The surface that the binder covers is made of two helical stretches of the target and the glycine-rich loop leading into one of them. It mixes small and nonpolar side chains with polar and charged ones. The target is a putative anti-sigma regulatory factor, a serine/threonine protein kinase from Methanoregula, and the sequence may be just one domain of it.

Target sequence: MGAQEFPPGAIREISAAVKEVLTNIVRHGYKGRPGEIGIRCTATPAKVTVEIADSAPAYNPLQAPGPDTTGGIGIAFIRQAADIVTYQHKNHRNILTLVRVKRNGEPDPASGLKKE

The binder is a nanobody (VHH), numbered sequentially along its chain rather than by an antibody scheme.

Starting sequence: QVQLVESGGGLVQTGDSLRLSCAASGRTSSLYVMGWFRQAPGKERELVAAINTLSGLPYYADFAKGRFTISRDNAKNMLYLRMSSLKPEDTAVYYCAAGGSNDYILDSSNYDYWGQGTQVTVSS

The two are predicted to dock like this:
Amino acid sequence: MGAQEFPPGAIREISAAVKEVLTNIVRHGYKGRPGEIGIRCTATPAKVTVEIADSAPAYNPLQAPGPDTTGGIGIAFIRQAADIVTYQHKNHRNILTLVRVKRNGEPDPASGLKKE
Amino acid sequence: QVQLVESGGGLVQTGDSLRLSCAASGRTSSLYVMGWFRQAPGKERELVAAINTLSGLPYYADFAKGRFTISRDNAKNMLYLRMSSLKPEDTAVYYCAAGGSNDYILDSSNYDYWGQGTQVTVSS
Repeated sequence: MGAQEFPPGAIREISAAVKEVLTNIVRHGYKGRPGEIGIRCTATPAKVTVEIADSAPAYNPLQAPGPDTTGGIGIAFIRQAADIVTYQHKNHRNILTLVRVKRNGEPDPASGLKKE
Repeated sequence: QVQLVESGGGLVQTGDSLRLSCAASGRTSSLYVMGWFRQAPGKERELVAAINTLSGLPYYADFAKGRFTISRDNAKNMLYLRMSSLKPEDTAVYYCAAGGSNDYILDSSNYDYWGQGTQVTVSS
């Protein structure tokens, strides 16, 4: 709903951040075992919100990387890909919420095709 | 062993654009972060931008947001910094840097490999 009006470069960045979050859950939360991950995405022309939930043991990825951290976790990159990142543990689930707001000067990533 | 060689620096005027390049060679598959630092005379080296080599996610210092773009060409092992709307305060030596950890990316001591630097001078 309005995601089509959201800058494609911003969509790419938040998607990469979600993939990084999912990788962290699989590696550190479920440790490679089967487990469920819920994703809810809502979008307006002004922002995209992604809520990622898992039932692994409580783990707040927003704190300094722990001993289980690998070079691929990239928490600083996740935090900058989103404008708001919050964590809560509720009803035996870890819930990480990423919000990306449309930024001034971000209307057309196509003009900067050499990005990435 | 990784070698980094910067190019593209020079003298430009306020408002101009400039693209810096960094050629990486050697065992680059062990790198998890690459970035650009800058150091102006009498100041400490500071992060300008970094890129996660696995995800491609960028990180920008506040002064760089909206003006600078970091990008990477994995096939060519090239790192780029496109700088636009340049200001005299952007005058500095710019260094390409790379490391094996995505942690503490603002701290220059966590980068294992450095180029020799390329001078960017922005005149009024």

All structures and binding effects here are computed predictions, and none has been measured. The starting design has no reliably modelled position on the target. Each mutant is made from the best design so far and compared with it.

With Y59D/N102T, affinity for the target is predicted to decrease. The mutant trades an aromatic ring in CDR2 for a negative charge and puts a short, branched, polar side chain in CDR3. Neither it nor the starting design docks convincingly, so there are no contacts to explain the result.

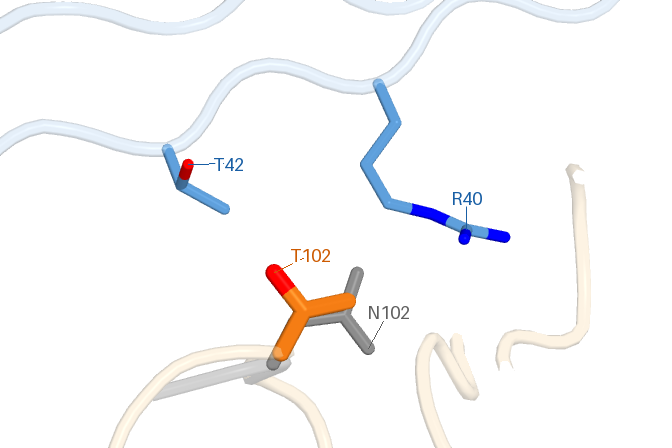
N102T near the target's Arg40 and Thr42, with the old binder laid onto the new pose, the old side chain gray, the new one orange and target residues blue. Throughout, dashed lines are the polar contacts of just the one model drawn; only those that persist from model to model count as bonds in the text.

The I51H/L57W change seems, in the model, to hurt binding. Two aliphatic CDR2 side chains become rings, one polar and one very bulky. The binder's placement remains uncertain, and the loss cannot be assigned to either substitution.

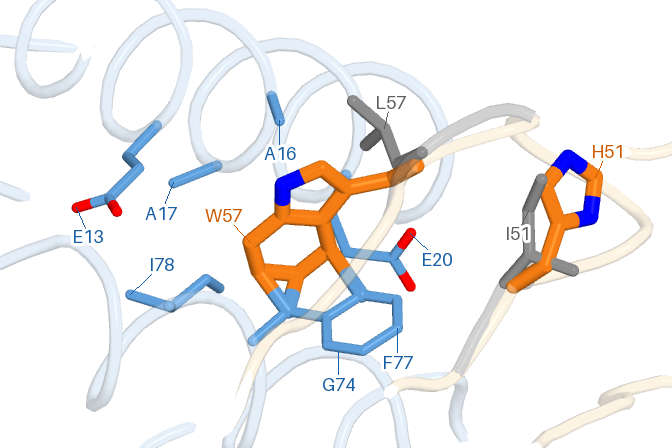
I51H/L57W with the target's Glu13, Ala16, Ala17, Glu20 and Phe77.

For predicted binding, S55D/L57G is harmful. It adds a negative charge to CDR2 and removes the leucine side chain altogether, which may also loosen the loop. Again there is no dependable complex to interpret.

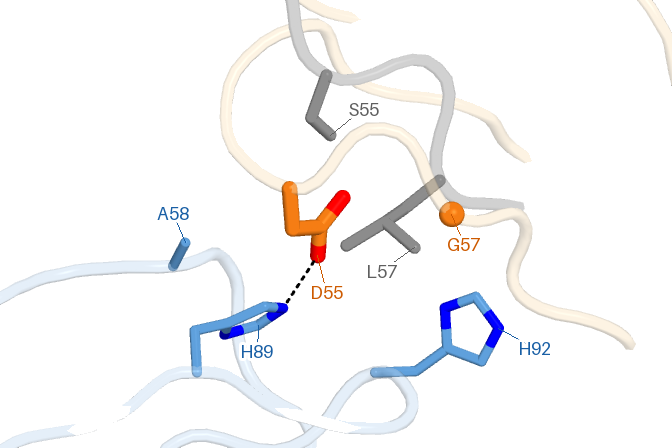
S55D/L57G with the target's Ala58, His89 and His92.

Think of L57I/I105V as a downgrade to predicted binding. Both substitutions are conservative: one moves a branch point in CDR2 and the other trims a carbon from CDR3. With no trustworthy pose the cause is unclear, and the starting design stays in place.

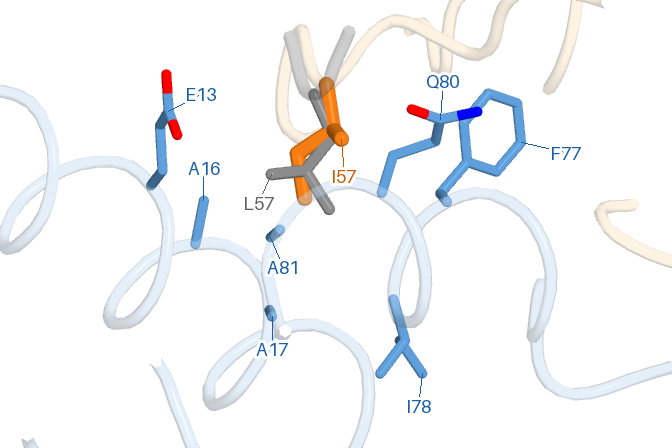
L57I with the target's Glu13, Ala16, Ala17, Phe77 and Ala81.

With N102V, affinity is expected to increase greatly, and the binder now settles into a well-defined pose. Val102 in CDR3 lies against the target's Gly72, Gly74 and Phe77, and its backbone forms a hydrogen bond with that of Gly71. Glycines leave the target's main chain open to close approach, and a compact nonpolar side chain plausibly fits between them and the phenyl ring better than asparagine's amide does. This mutant becomes the best design so far.

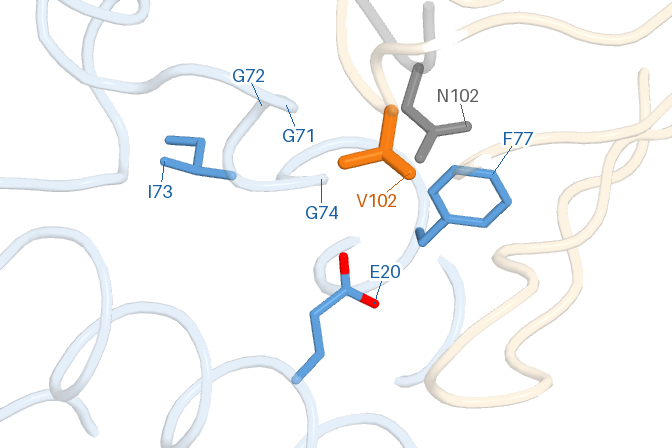
N102V with the target's Gly71, Gly72, Gly74 and Phe77.

The Y59M change appears to hurt predicted binding badly. Tyr59 in CDR2 rests against the target's Ala76, Phe77 and Gln80, whereas the methionine mutant has no reliable pose. Methionine is hydrophobic too, so this helix face probably favors the breadth and rigidity of a ring.

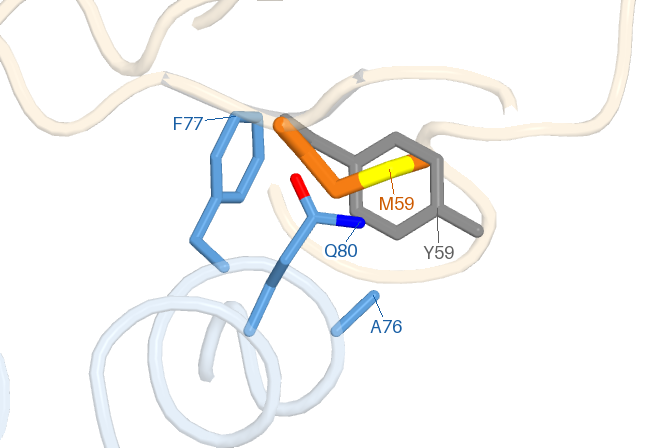
Y59M with the target's Ala76, Phe77 and Gln80.

For modelled binding, Y32E/N52S is harmful. In CDR1, Tyr32 touches the target's Gly71, while Glu32 forms a salt bridge with Arg27 instead. In CDR2, Ser52 keeps the asparagine's hydrogen bond to the target's Glu20 and its contact with Phe77, and nearby Ser55 now meets Ala16 and Glu20. CDR3, however, loses the backbone bond from Val102 to Gly71 and the contact from Asp103 to Pro65. The weaker hold on the target's loop may outweigh the new salt bridge.

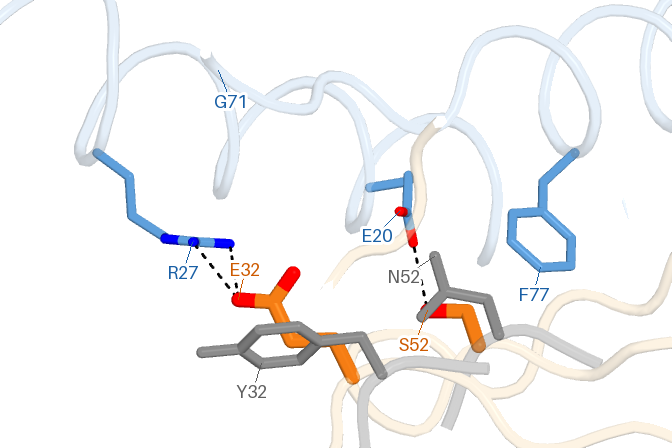
Y32E/N52S with the target's Glu20, Arg27, Gly71 and Phe77.

Think of L57D as a large downgrade to predicted binding. Leu57 sits among the target's Glu13, Ala16, Ala17 and Phe77, spanning both helices, and with aspartate the pose is no longer credible. The likely problem is a negative charge placed on a mostly nonpolar patch beside a glutamate.

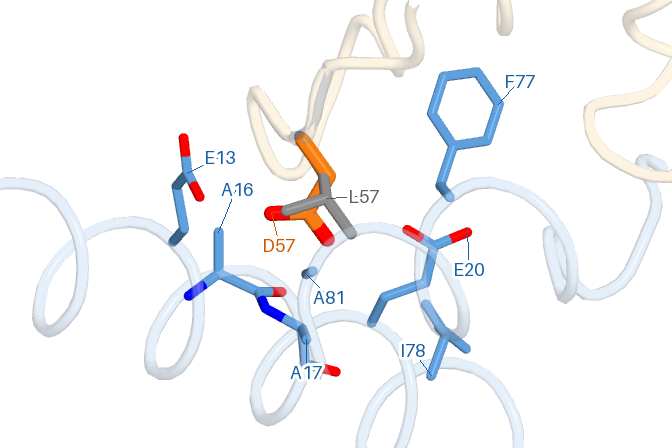
L57D with the target's Glu13, Ala16, Ala17, Glu20 and Phe77.

With N52D/Y59P, affinity is predicted to fall sharply, and the binder cannot be placed with confidence. Asn52 hydrogen-bonds to the target's Glu20, which an aspartate would tend to repel. Proline removes the ring that covers the target's Ala76, Phe77 and Gln80, and it may distort the binder's strand. Either substitution could account for the loss.

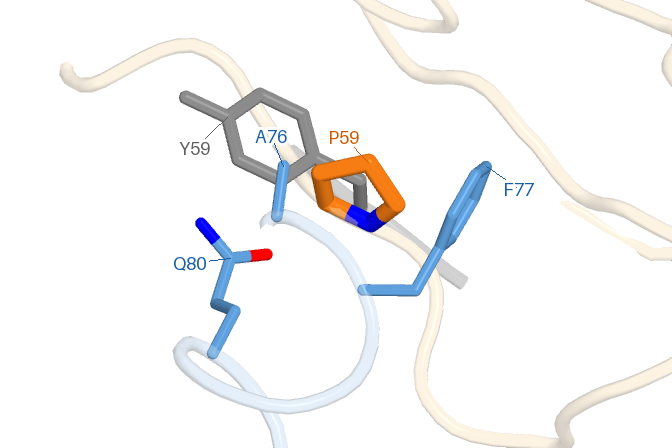
Y59P with the target's Ala76, Phe77 and Gln80.

The Y32Q/V102R change seems to help, according to the prediction. Gln32 touches the target's Gly71 as the tyrosine does. Arg102 retains the backbone bond to Gly71 and, in place of valine's contacts, forms a salt bridge with the target's Glu20, hydrogen-bonds to the main chain of Gly71 and Gly72, and leans on Ile73. A long side chain with several hydrogen-bond donors suits an acid lying next to exposed backbone, although it also comes near the positive Arg27. The new contacts point to the arginine, but neither substitution is tested alone. Both are carried forward.

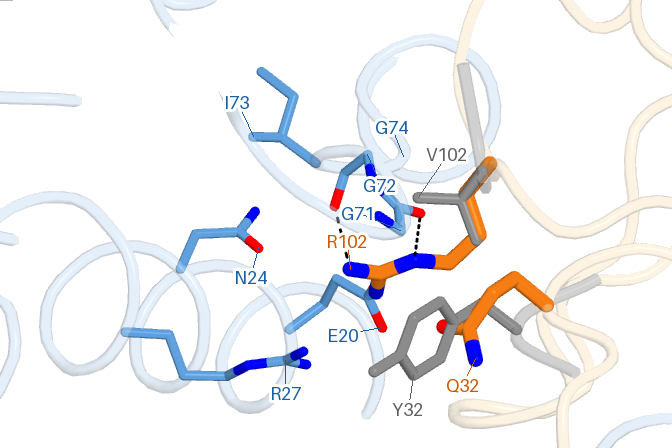
Y32Q/V102R with the target's Glu20, Arg27, Gly71, Gly72 and Ile73.

For predicted binding, P58R/R102V is harmful. Pro58 in CDR2 only grazes the target's Phe77 and Gln80, and Arg58 reaches Glu13 to form a salt bridge. But Val102 gives up the arginine's bonds to Glu20 and the loop, touching just Gly74 and Phe77. The binder shifts, parting Gln32 from Gly71 and breaking the hydrogen bond from Ser55 to Glu20. The new ion pair apparently does not make up for this.

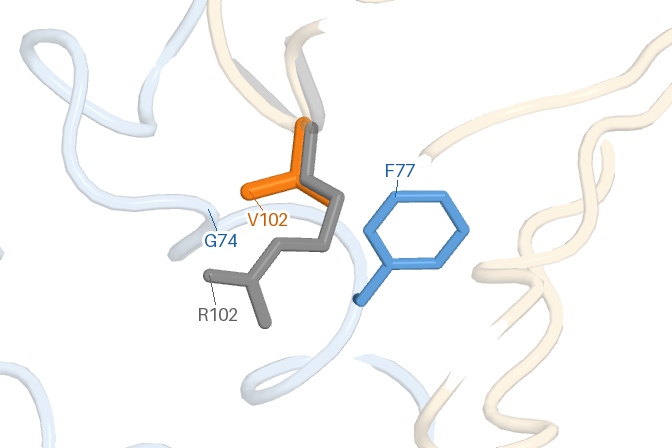
R102V with the target's Gly74 and Phe77.

Think of Y59M, now made alongside Gln32 and Arg102, as a major downgrade to expected binding. The tyrosine's contacts with the target's Ala76, Phe77 and Gln80 again give way to an uncertain pose. The added bonds in CDR3 do not seem to make the ring dispensable.

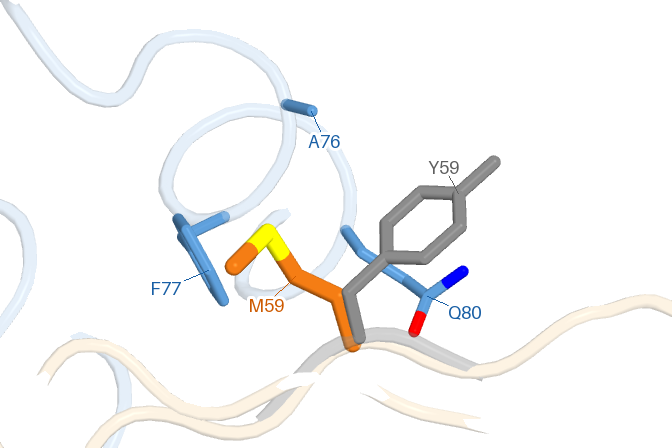
Y59M beside Ala76, Phe77 and Gln80 of the target.

With R102L/D103Y, predicted affinity drops steeply and no convincing complex remains. Leucine cannot make the arginine's salt bridge to the target's Glu20 or its side-chain bonds to the loop. Asp103 nestles against the target's Pro65, Gly72 and Ile73 and hydrogen-bonds to the backbone of Ile73 and Gly74, where a tyrosine may be too large. Since nonpolar valine supports a pose at 102, losing the aspartate may matter a good deal, though the two effects are not separated.

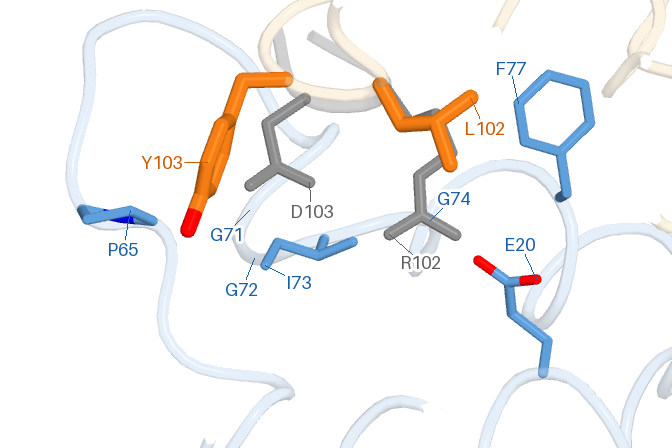
R102L/D103Y with the target's Glu20, Pro65, Gly72, Ile73 and Gly74.

The L57I change looks very damaging to modelled binding. Leu57 fits among the target's Glu13, Ala16, Ala17, Phe77 and Ala81, and its isomer leaves the binder without a dependable pose. Isoleucine is equally hydrophobic but branches closer to the backbone, which suggests that this site selects for shape as well as nonpolar character.

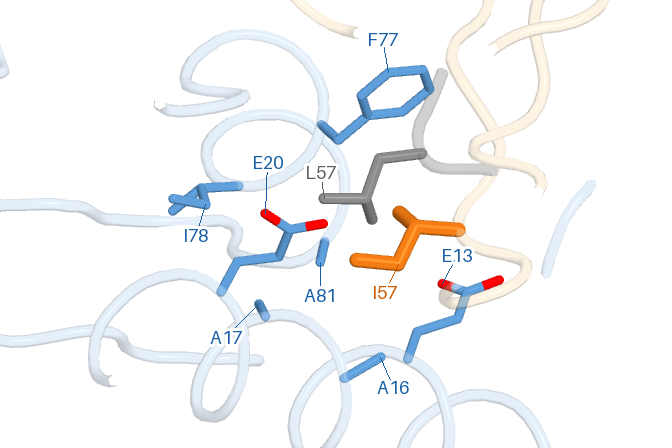
L57I with the target's Glu13, Ala16, Ala17, Phe77 and Ala81.

For predicted binding, N52S/L54I is beneficial. Ser52 preserves the hydrogen bond to the target's Glu20 and the contact with Phe77. Leu54, also in CDR2, only brushes the target's Arg27, whereas Ile54 rests on Thr23 and hydrogen-bonds through its backbone to Lys19. Gln32 gains a hydrogen bond to Arg27 and Ser55 closes on Ala16 and Glu20, while Arg102 lets go of Ile73. The same Ser55 contacts appear with Y32E/N52S, so the smaller serine may let CDR2 sit closer, but that mutant's poorer result cautions against crediting serine alone. The pair joins the best design so far.

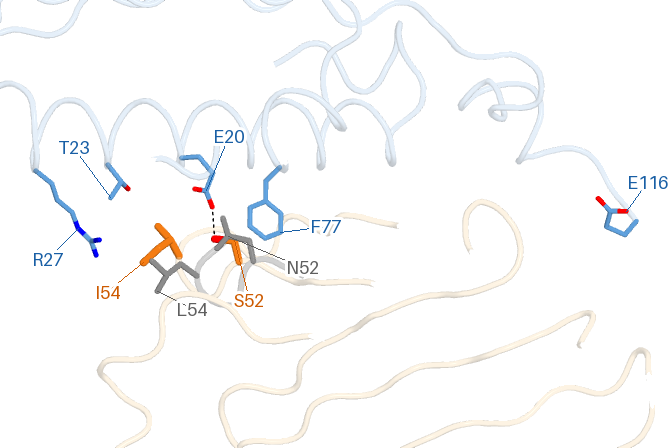
N52S/L54I with the target's Glu20, Thr23, Arg27 and Phe77.

Think of P58T/Y104G as a downgrade to computed binding. Thr58, like the proline, hardly reaches the target's Phe77 and Gln80. Tyr104 in CDR3 lies against the target's Pro65, while glycine only skims Asp68 and Thr70. Arg102 gains a backbone bond to Gly74, but Gln32 loses hold of Arg27 and Gly71, and the framework residue Tyr60 loses its backbone hydrogen bond to Gln80. The damage thus seems to spread beyond the substituted sites.

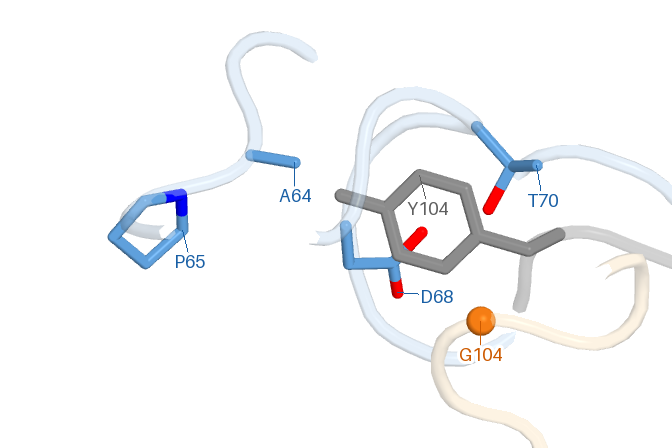
Y104G with the target's Ala64, Pro65, Asp68 and Thr70.

With P58T alone, affinity is expected to decrease greatly. Position 58 is still at the margin of the target's Phe77 and Gln80, so its own contacts do not explain the drop. Gln32 and Tyr60 lose the same interactions as in the double mutant, suggesting that proline's rigidity helps set the shape of CDR2 and the seating of the binder. Because the double mutant fares less badly, its loss cannot be blamed on Y104G.

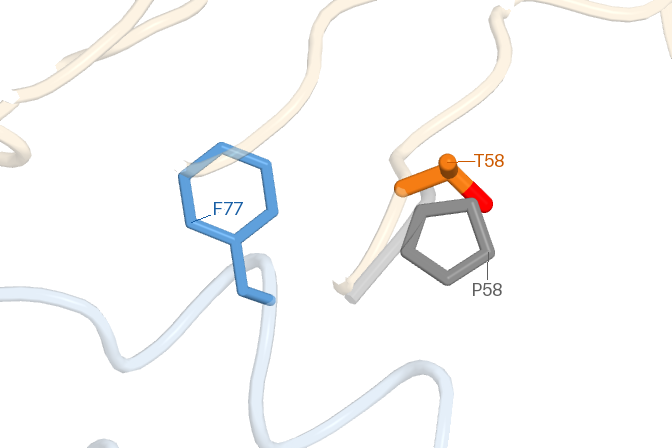
P58T with the target's Phe77.

The Y59M change, in the design carrying Ser52 and Ile54, seems to hurt predicted binding. This time a pose survives, with Met59 touching the target's Phe77 and Gln80 but missing Ala76. The backbone bonds from Tyr60 to Gln80 and from Arg102 to Gly71 disappear, as does the contact between Gln32 and Gly71. The rest of the interface may cushion the substitution, but tyrosine is still preferred.

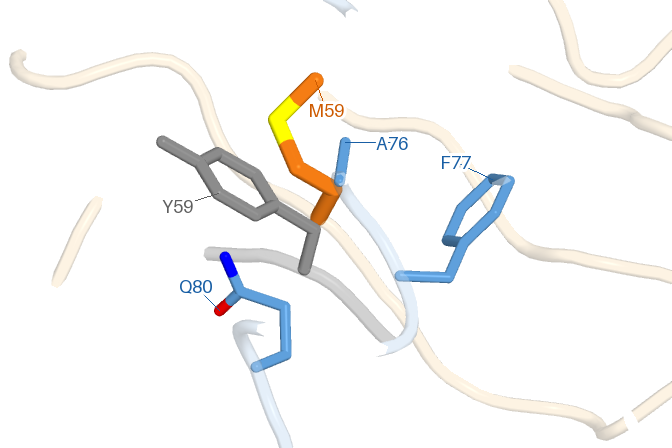
Y59M against the target's Ala76, Phe77 and Gln80.

The best design overall carries Y32Q/N52S/L54I/N102R. It is predicted to bind far better than the starting design, with a confidently modelled interface.

Final sequence: QVQLVESGGGLVQTGDSLRLSCAASGRTSSLQVMGWFRQAPGKERELVAAISTISGLPYYADFAKGRFTISRDNAKNMLYLRMSSLKPEDTAVYYCAAGGSRDYILDSSNYDYWGQGTQVTVSS

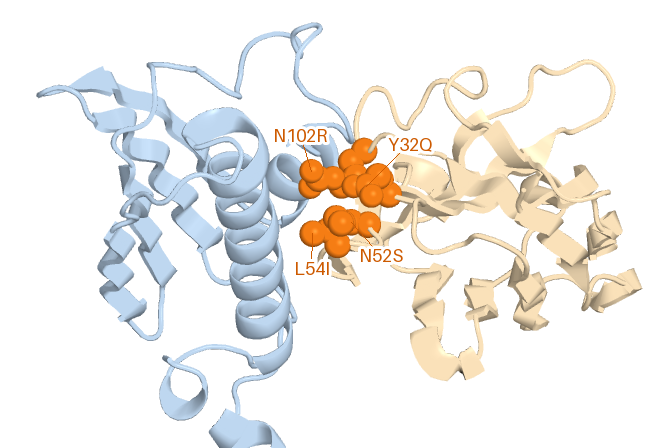
The whole final complex, with the target pale blue, the binder pale orange and the side chains that differ from the start as orange spheres.

The predictions favor a binder that surrounds the target's Phe77 with nonpolar surface, supplied here by Val33, Ala50, Leu57, Tyr59 and Ile105. They call for leucine at 57, fitted against the alanines of both helices, and a tyrosine ring at 59, with proline between them despite its slight contact.

Next to that patch, the target's Glu20 is best met by hydrogen-bond donors: serines at 52 and 55 and arginine at 102. That arginine also bonds to Asn24 and the glycine-rich loop, whose exposed backbone suits Asp103 as well. At the rim, the favored design has Ile54 on the target's Thr23 and a neutral Gln32 bonded to Arg27, though each is supported only as part of a pair.

The predictions argue against charge or altered branching at 57, replacing Pro58 or Tyr59, and swapping both Arg102 and Asp103 for hydrophobic residues. They also disfavor a new salt bridge at the rim when it comes with a looser grip on the glycine-rich loop.